Researcher: The target is a DRBM domain-containing protein from Polyporales, possibly just one domain of it: MSLNDGTVALNNLLQQKNQLTLLSWEESRSGPHHAPLWTSICKINGQEIARGTGAAKYLARDMAAKAAHEYLTQAAAGQ

The starting nanobody, numbered sequentially along its chain, is: EVQLVESGGGLVQAGGSLRLSCVASGITDSLYAMAWYRQPPGNERDWVATIVLELEIEADSVKGRFTVSRDNAKNTLYLQMNSLEPEDTATYYCWDRRNRIWGQGTLVTVSS

Modeller: All structures here are computed, and every verdict on binding is a prediction from a modelled interface rather than a measurement.

Researcher: The first round makes V52L/L55Y/E58P, all in the binder's CDR2. What happens?

Modeller: That is a large predicted loss, with no reliable placement on the target. In the starting design, binder L55 sits among target L14, Q19, L22, I44 and L72, a mostly hydrophobic pocket that tyrosine may overfill. Proline also removes the charge behind binder E58's salt bridge to target K17. These or the longer side chain at 52 could be responsible, and the start remains the baseline.

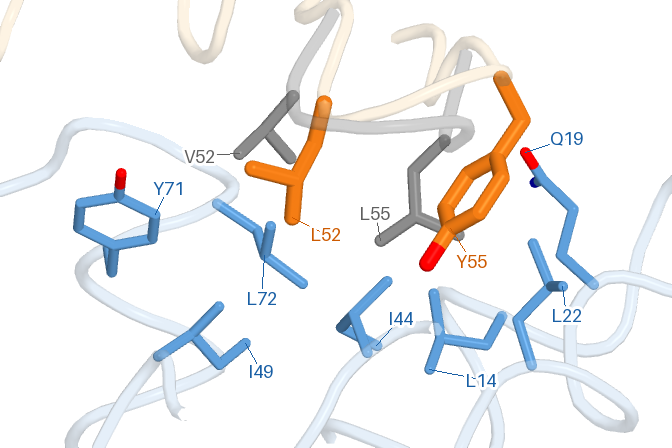
L55Y and V52L overlaid on the earlier pose near target L22, I44 and L72, with old side chains gray, new ones orange and target residues blue. Only one of the repeated predictions is pictured each time, with dashes for its possible hydrogen bonds; some don't hold up in repeat predictions, and the text doesn't count them.

Researcher: What about V52Y/N99S?

Modeller: It is a better predicted binder and becomes the baseline. Valine at 52 touches target Y71 and L72, while tyrosine also reaches target I44 and I49, spanning helix and strands. Binder R97 gains a hydrogen bond to the target Y71 backbone, though binder Y37 loses one to the target Q74 backbone. Position 99, in CDR3, has no lasting contact either way, so the wider ring is the likelier cause, although it is not tested alone.

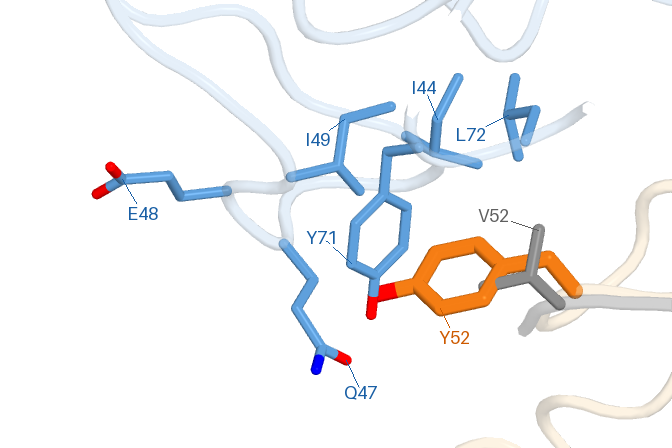
V52Y with target I44, I49, Y71 and L72.

Researcher: On that baseline, how does L53I/E56L fare?

Modeller: It gives a predicted loss. Isoleucine at 53 keeps contact with target Q47 but trades target I44 for N45. At 56, the binder's backbone still hydrogen bonds to target Q19 but no longer to K17. A greasy leucine may suit this polar edge less well than glutamate. Neither replacement is kept.

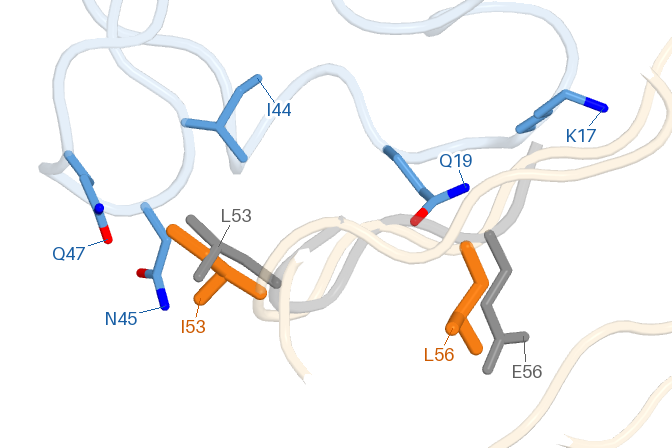
L53I and E56L with target K17, Q19, I44, N45 and Q47.

Researcher: Next is L31N/I57V/R100N, one replacement in each CDR.

Modeller: The result is a predicted gain, and all three join the baseline. Asparagine at 31 meets target Q47, where leucine had no stable contact. Position 100 goes from grazing target A76 to hydrogen bonding with the target A77 backbone. Valine at 57 keeps target L13 but gives up L72. Meanwhile binder A33 and W47 gain hydrogen bonds to target Y71 and L72, though binder E56 loses its bond to K17. The binder may sit more snugly along the helix, but no single replacement can take the credit.

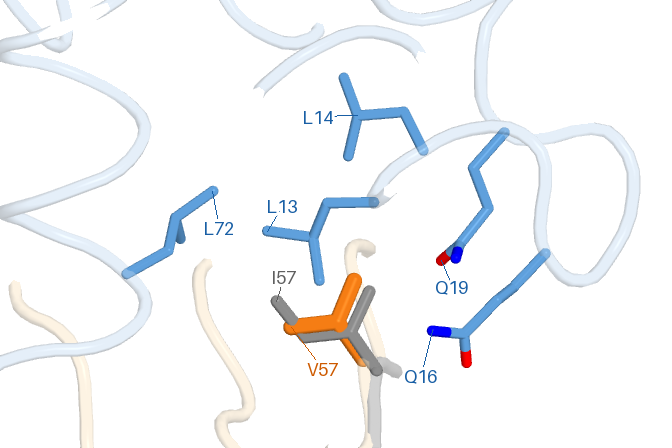
I57V with target L13, L14 and L72.

Researcher: And N31S/Y32M/A33I, together in CDR1?

Modeller: That makes a much poorer predicted binder. Serine at 31 only brushes target Q47, and methionine at 32 loses tyrosine's faint contact with target Y71. Isoleucine at 33 still touches Y71, but the backbone hydrogen bond goes, as do those from binder W47 and R97 to the same helix. A branched side chain in alanine's place may push the helix away. The baseline stands.

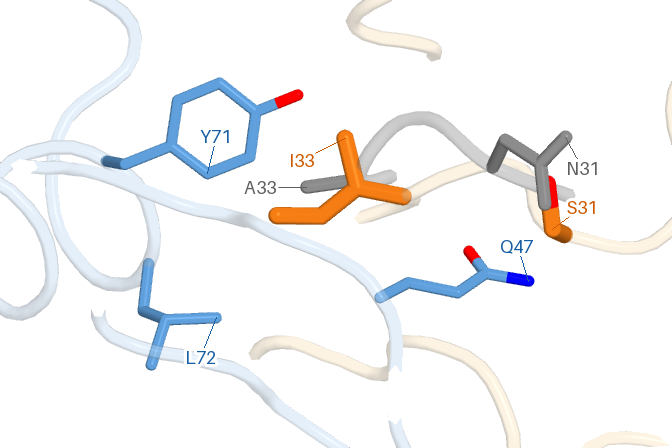
A33I and N31S with target Q47, Y71 and L72.

Researcher: What does Y52R/L53V/L55F do?

Modeller: It brings a large predicted loss and is discarded. No dependable complex emerges, so I can reason only from the old contacts. Arginine puts a charge where binder Y52 covers target I44, I49, Y71 and L72. Phenylalanine may be too broad for the pocket holding binder L55, and valine shortens the side chain that touched target Q47.

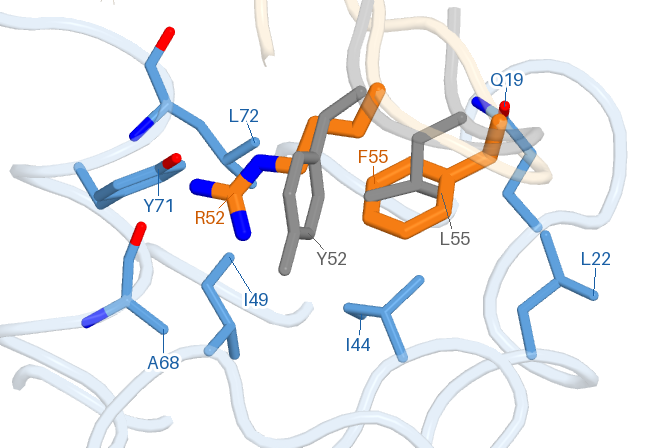
Y52R and L55F overlaid on the earlier pose, with target L22, I44, I49, Y71 and L72.

Researcher: How about L53A/E54G?

Modeller: This is a better predicted binder, and the pair enters the baseline. Binder L53 rested against target Q47, and E54 hydrogen bonded to target N45. Now the backbone of A53 bonds to N45, while G54 only skims the surface. Binder N31 and Y52 gain hydrogen bonds to target Q47, and binder E56 recovers its backbone bond to target K17, although binder Y37 loses one to target T73. My inference is that less bulk and a flexible glycine let the loop settle closer.

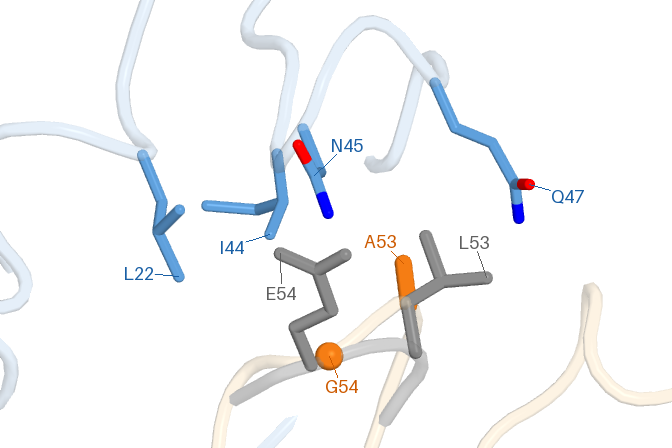
E54G and L53A with target L22, I44, N45 and Q47.

Researcher: From there, what comes of Y32F/Y52L?

Modeller: A predicted loss, so both tyrosines stay. Leucine at 52 still reaches target I44, I49 and Y71, but loses L72 and the hydrogen bonds to target Q47 and the E48 backbone. Binder A33 also loses its bond to Y71. Position 32 is marginal either way, which suggests that leucine's shorter reach and missing hydroxyl matter more.

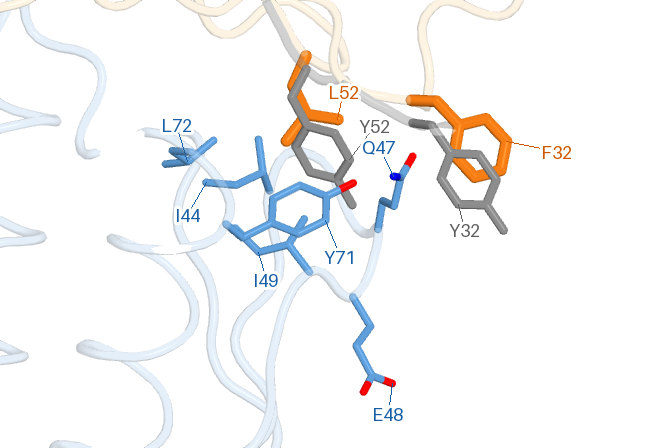
Y52L and Y32F with target I44, Q47, E48, I49, Y71 and L72.

Researcher: And E56D/N100R?

Modeller: The pair yields a poorer predicted binder and is dropped. Aspartate at 56 preserves glutamate's salt bridge to target K17 and its backbone bonds to K17 and Q19. Arginine at 100 adds a hydrogen bond to target Q79, where asparagine now only grazes target A76 and A77. The contacts do not explain this outcome.

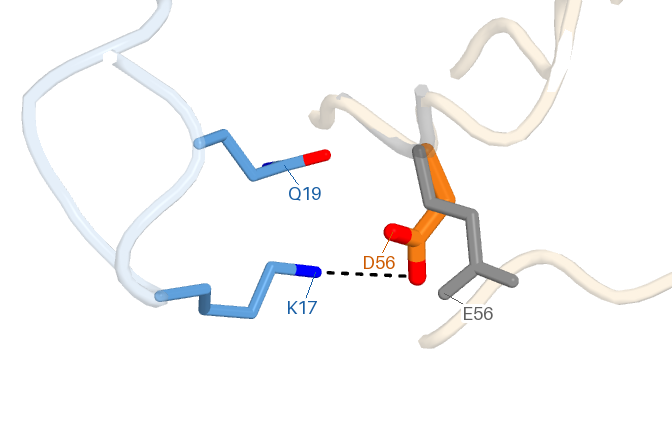
E56D with target K17 and Q19.

Researcher: This round combines A53N/L55I in CDR2 with W95N in CDR3.

Modeller: The predicted loss is large, and the baseline holds. Binder W95 lies against target A75 and A76, whereas asparagine scarcely reaches A76, probably sacrificing nonpolar cover. Asparagine at 53 swaps the bond with target N45 for one to the target I44 backbone, and binder E56 loses its backbone bond to K17. Isoleucine at 55 touches the same residues as leucine, though perhaps with a different fit.

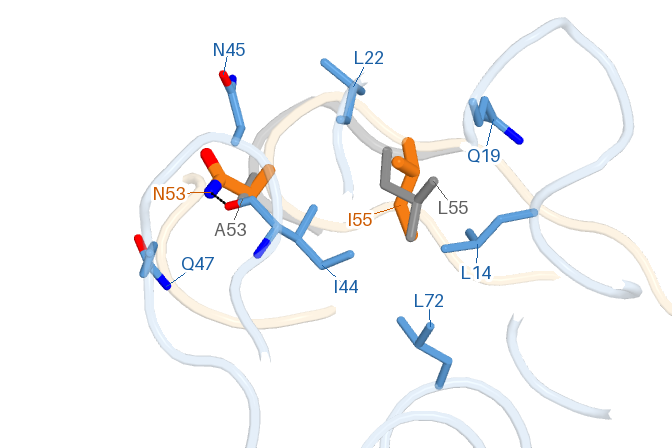
L55I and A53N with target L14, L22, I44, N45 and L72.

Researcher: What about Y52V/A53G?

Modeller: It is a far poorer predicted binder, so neither is kept. Valine at 52 retains only target I44 from tyrosine's broad footprint, and glycine at 53 loses the hydrogen bond to target N45. Binder N31 and E56 lose backbone bonds too, and binder L55 slips off target Q19. Y52 may brace the whole loop, and a second adjacent glycine may leave it too mobile.

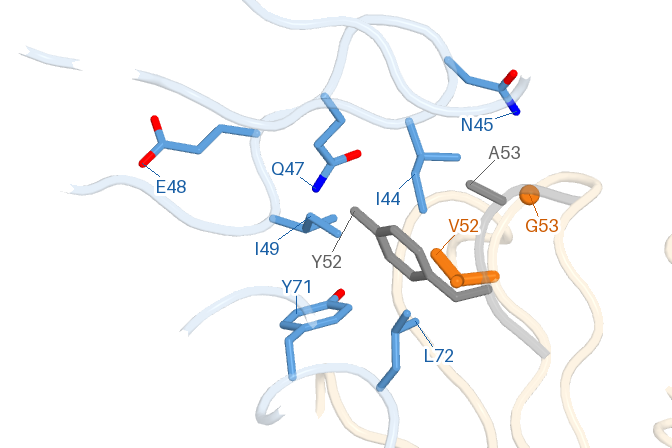
Y52V and A53G with target I44, N45, Q47, I49 and Y71.

Researcher: In CDR3, how does W95Y/R97F turn out?

Modeller: As a predicted loss, leaving the baseline unchanged. Tyrosine at 95 keeps target A76 but not A75. Phenylalanine at 97 touches target Y71 and A75, yet cannot make arginine's hydrogen bonds to the backbone of target Y71 and Q74. Exposed carbonyls near a helix end generally welcome donors like arginine, which may be what the ring fails to replace.

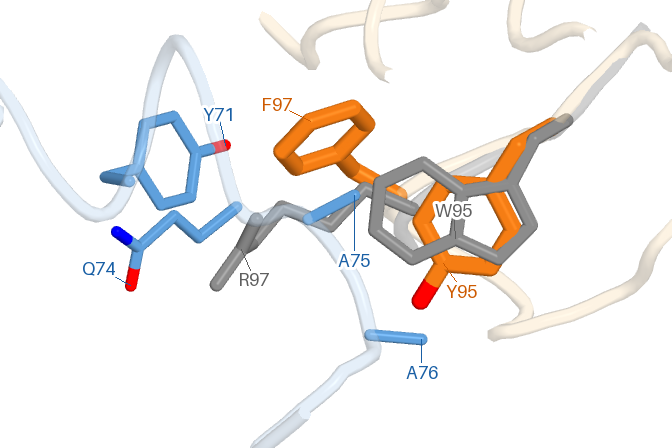
R97F and W95Y with target Y71, Q74, A75 and A76.

Researcher: Next, Y52N/W95L.

Modeller: Here the predicted loss is large, and both are set aside. Asparagine at 52 touches only target L72, abandoning the strand contacts and hydrogen bonds of tyrosine. Leucine at 95 loses target A75 and hardly meets A76. Binder Y37 gains a bond to the target Q74 backbone, but that apparently cannot make up for shrinking two aromatic side chains.

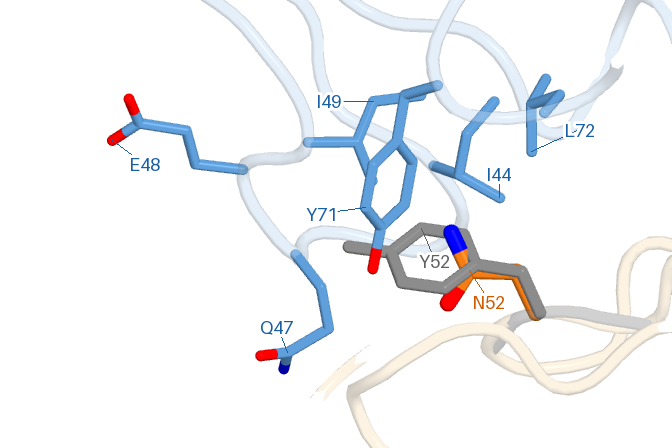
Y52N with target I44, Q47, E48, I49, Y71 and L72.

Researcher: What happens with N31S/G54D/L55K?

Modeller: It is a much poorer predicted binder, with no trustworthy pose, and is not carried forward. Lysine would bring a charge into the pocket that target L14, L22, I44 and L72 form around binder L55, which is usually costly. Aspartate removes glycine's flexibility next door, and serine may weaken the contact with target Q47. Their shares cannot be separated.

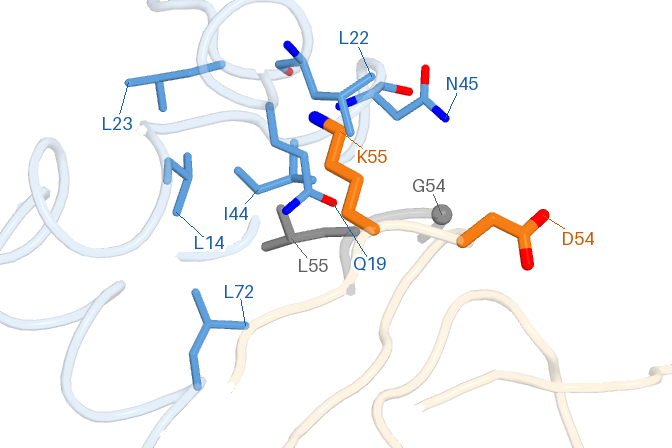
L55K and G54D overlaid on the earlier pose, with target L14, L22, I44, N45 and L72.

Researcher: And E56R/W95M?

Modeller: That is a predicted loss, so the baseline stays. Arginine at 56 puts a positive charge beside target K17, replacing a salt bridge with likely repulsion, and keeps only the backbone bond to target Q19. Methionine at 95 holds target A76 but loses A75. Both changes plausibly contribute.

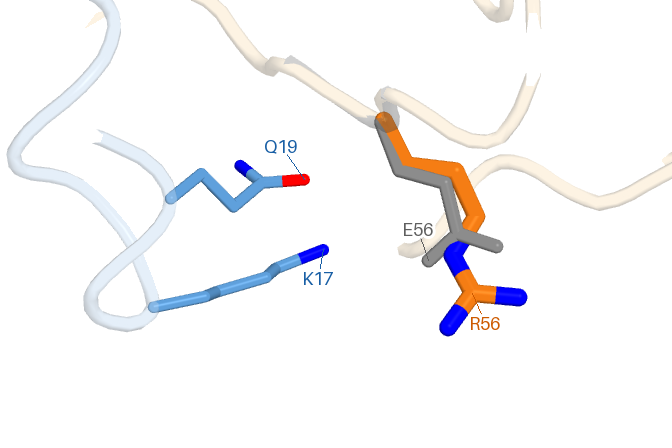
E56R with target K17 and Q19.

Researcher: How does Y32H/Y52N/A53T do?

Modeller: It produces a large predicted loss and is left behind. There is no credible pose to inspect, but asparagine at 52 again removes the ring spanning target I44, I49, Y71 and L72. Threonine may crowd the spot where binder A53 bonds to target N45. Histidine replaces a residue that only brushed target Y71, so its role is unclear.

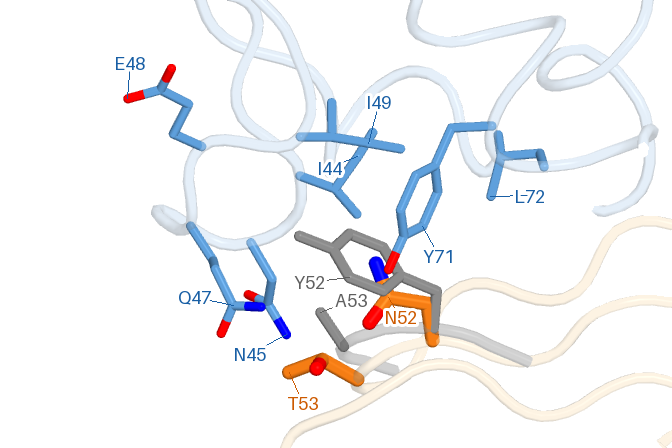
Y52N and A53T overlaid on the earlier pose, with target I44, N45, Q47 and Y71.

Researcher: What about Y52F/E58D/R97L?

Modeller: This variant is a poorer predicted binder and is not adopted. Phenylalanine at 52 keeps most of the ring's contacts, but loses target L72 and, lacking a hydroxyl, the bonds to target Q47 and E48. Leucine at 97 touches target Y71 without arginine's hydrogen bonds. Aspartate at 58 keeps the salt bridge to target K17, so I suspect the missing polar groups at 52 and 97.

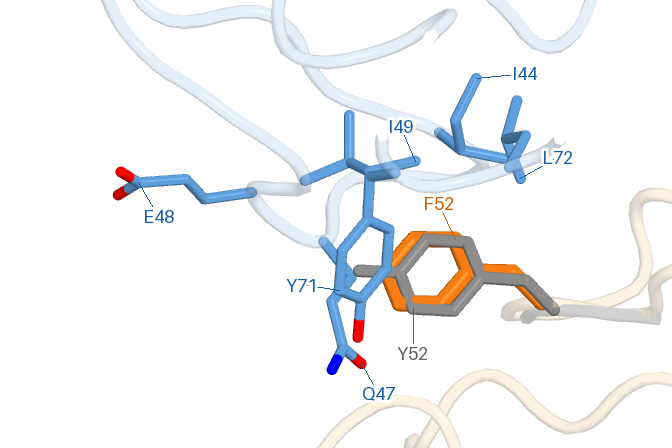
Y52F with target I44, Q47, E48, I49 and Y71.

Researcher: And Y32H/L55I/R97N?

Modeller: A large predicted loss follows, with no convincing placement, and the baseline is retained. Asparagine at 97 may be too short to reach the backbone of target Y71 and Q74. Isoleucine at 55 kept the pocket contacts earlier, but both variants containing it fare badly, as do both with histidine at 32. The cause remains unresolved.

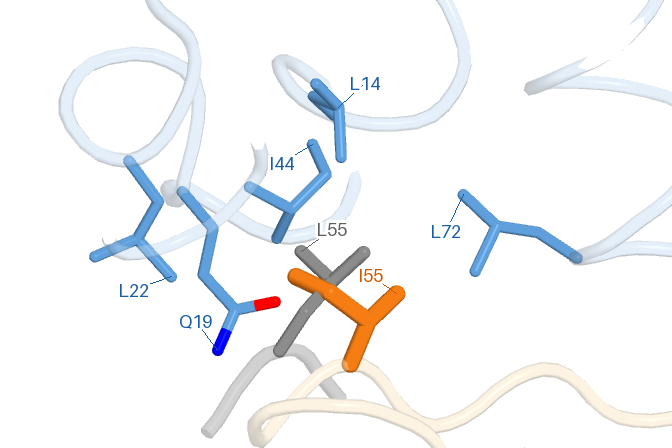
L55I overlaid on the earlier pose, with target L14, Q19, L22, I44 and L72.

Researcher: Which design is best overall, and what does this target want?

Modeller: The best carries L31N/V52Y/L53A/E54G/I57V/N99S/R100N. It is a far better predicted binder than the start, with a confidently modelled interface: EVQLVESGGGLVQAGGSLRLSCVASGITDSNYAMAWYRQPPGNERDWVATIYAGLEVEADSVKGRFTVSRDNAKNTLYLQMNSLEPEDTATYYCWDRRSNIWGQGTLVTVSS

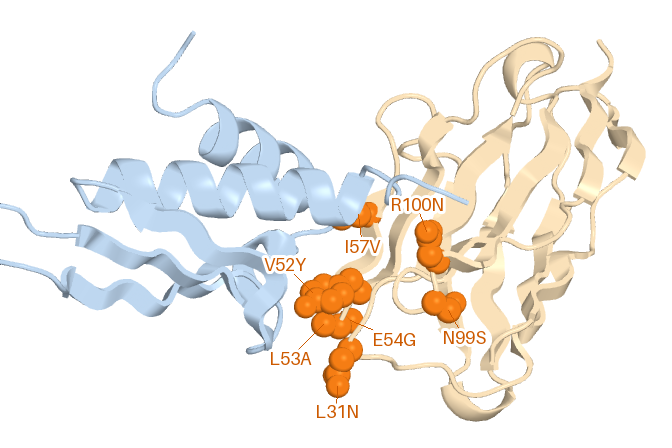
The whole final complex, with the target pale blue, the binder pale orange and side chains that differ from the start as orange spheres.

Modeller: The predictions favor an interface centered on CDR2, though every round combines replacements, so individual preferences are inferences. Binder position 52 suits tyrosine, whose ring spans target I44, I49, Y71 and L72 while its hydroxyl can bond to the strand. Position 55 suits leucine in the neighboring hydrophobic pocket. Between them, alanine at 53 and glycine at 54 appear to let the backbone approach target N45. Glutamates at binder 56 and 58 pair with target K17.

Around that core, the predictions favor binder N31 against target Q47, a small A33 against target Y71, W95 over target A75 and A76, and R97 donating hydrogen bonds to the target's backbone. Binder Y37, W47 and T50 also bond to that stretch of backbone, but are never varied.

They disfavor variants that shrink Y52 or W95, remove the hydroxyl at 52, put a ring, a charge or isoleucine at 55, or add bulk at 33 or 53. The same goes for replacing R97 or placing a positive charge beside target K17.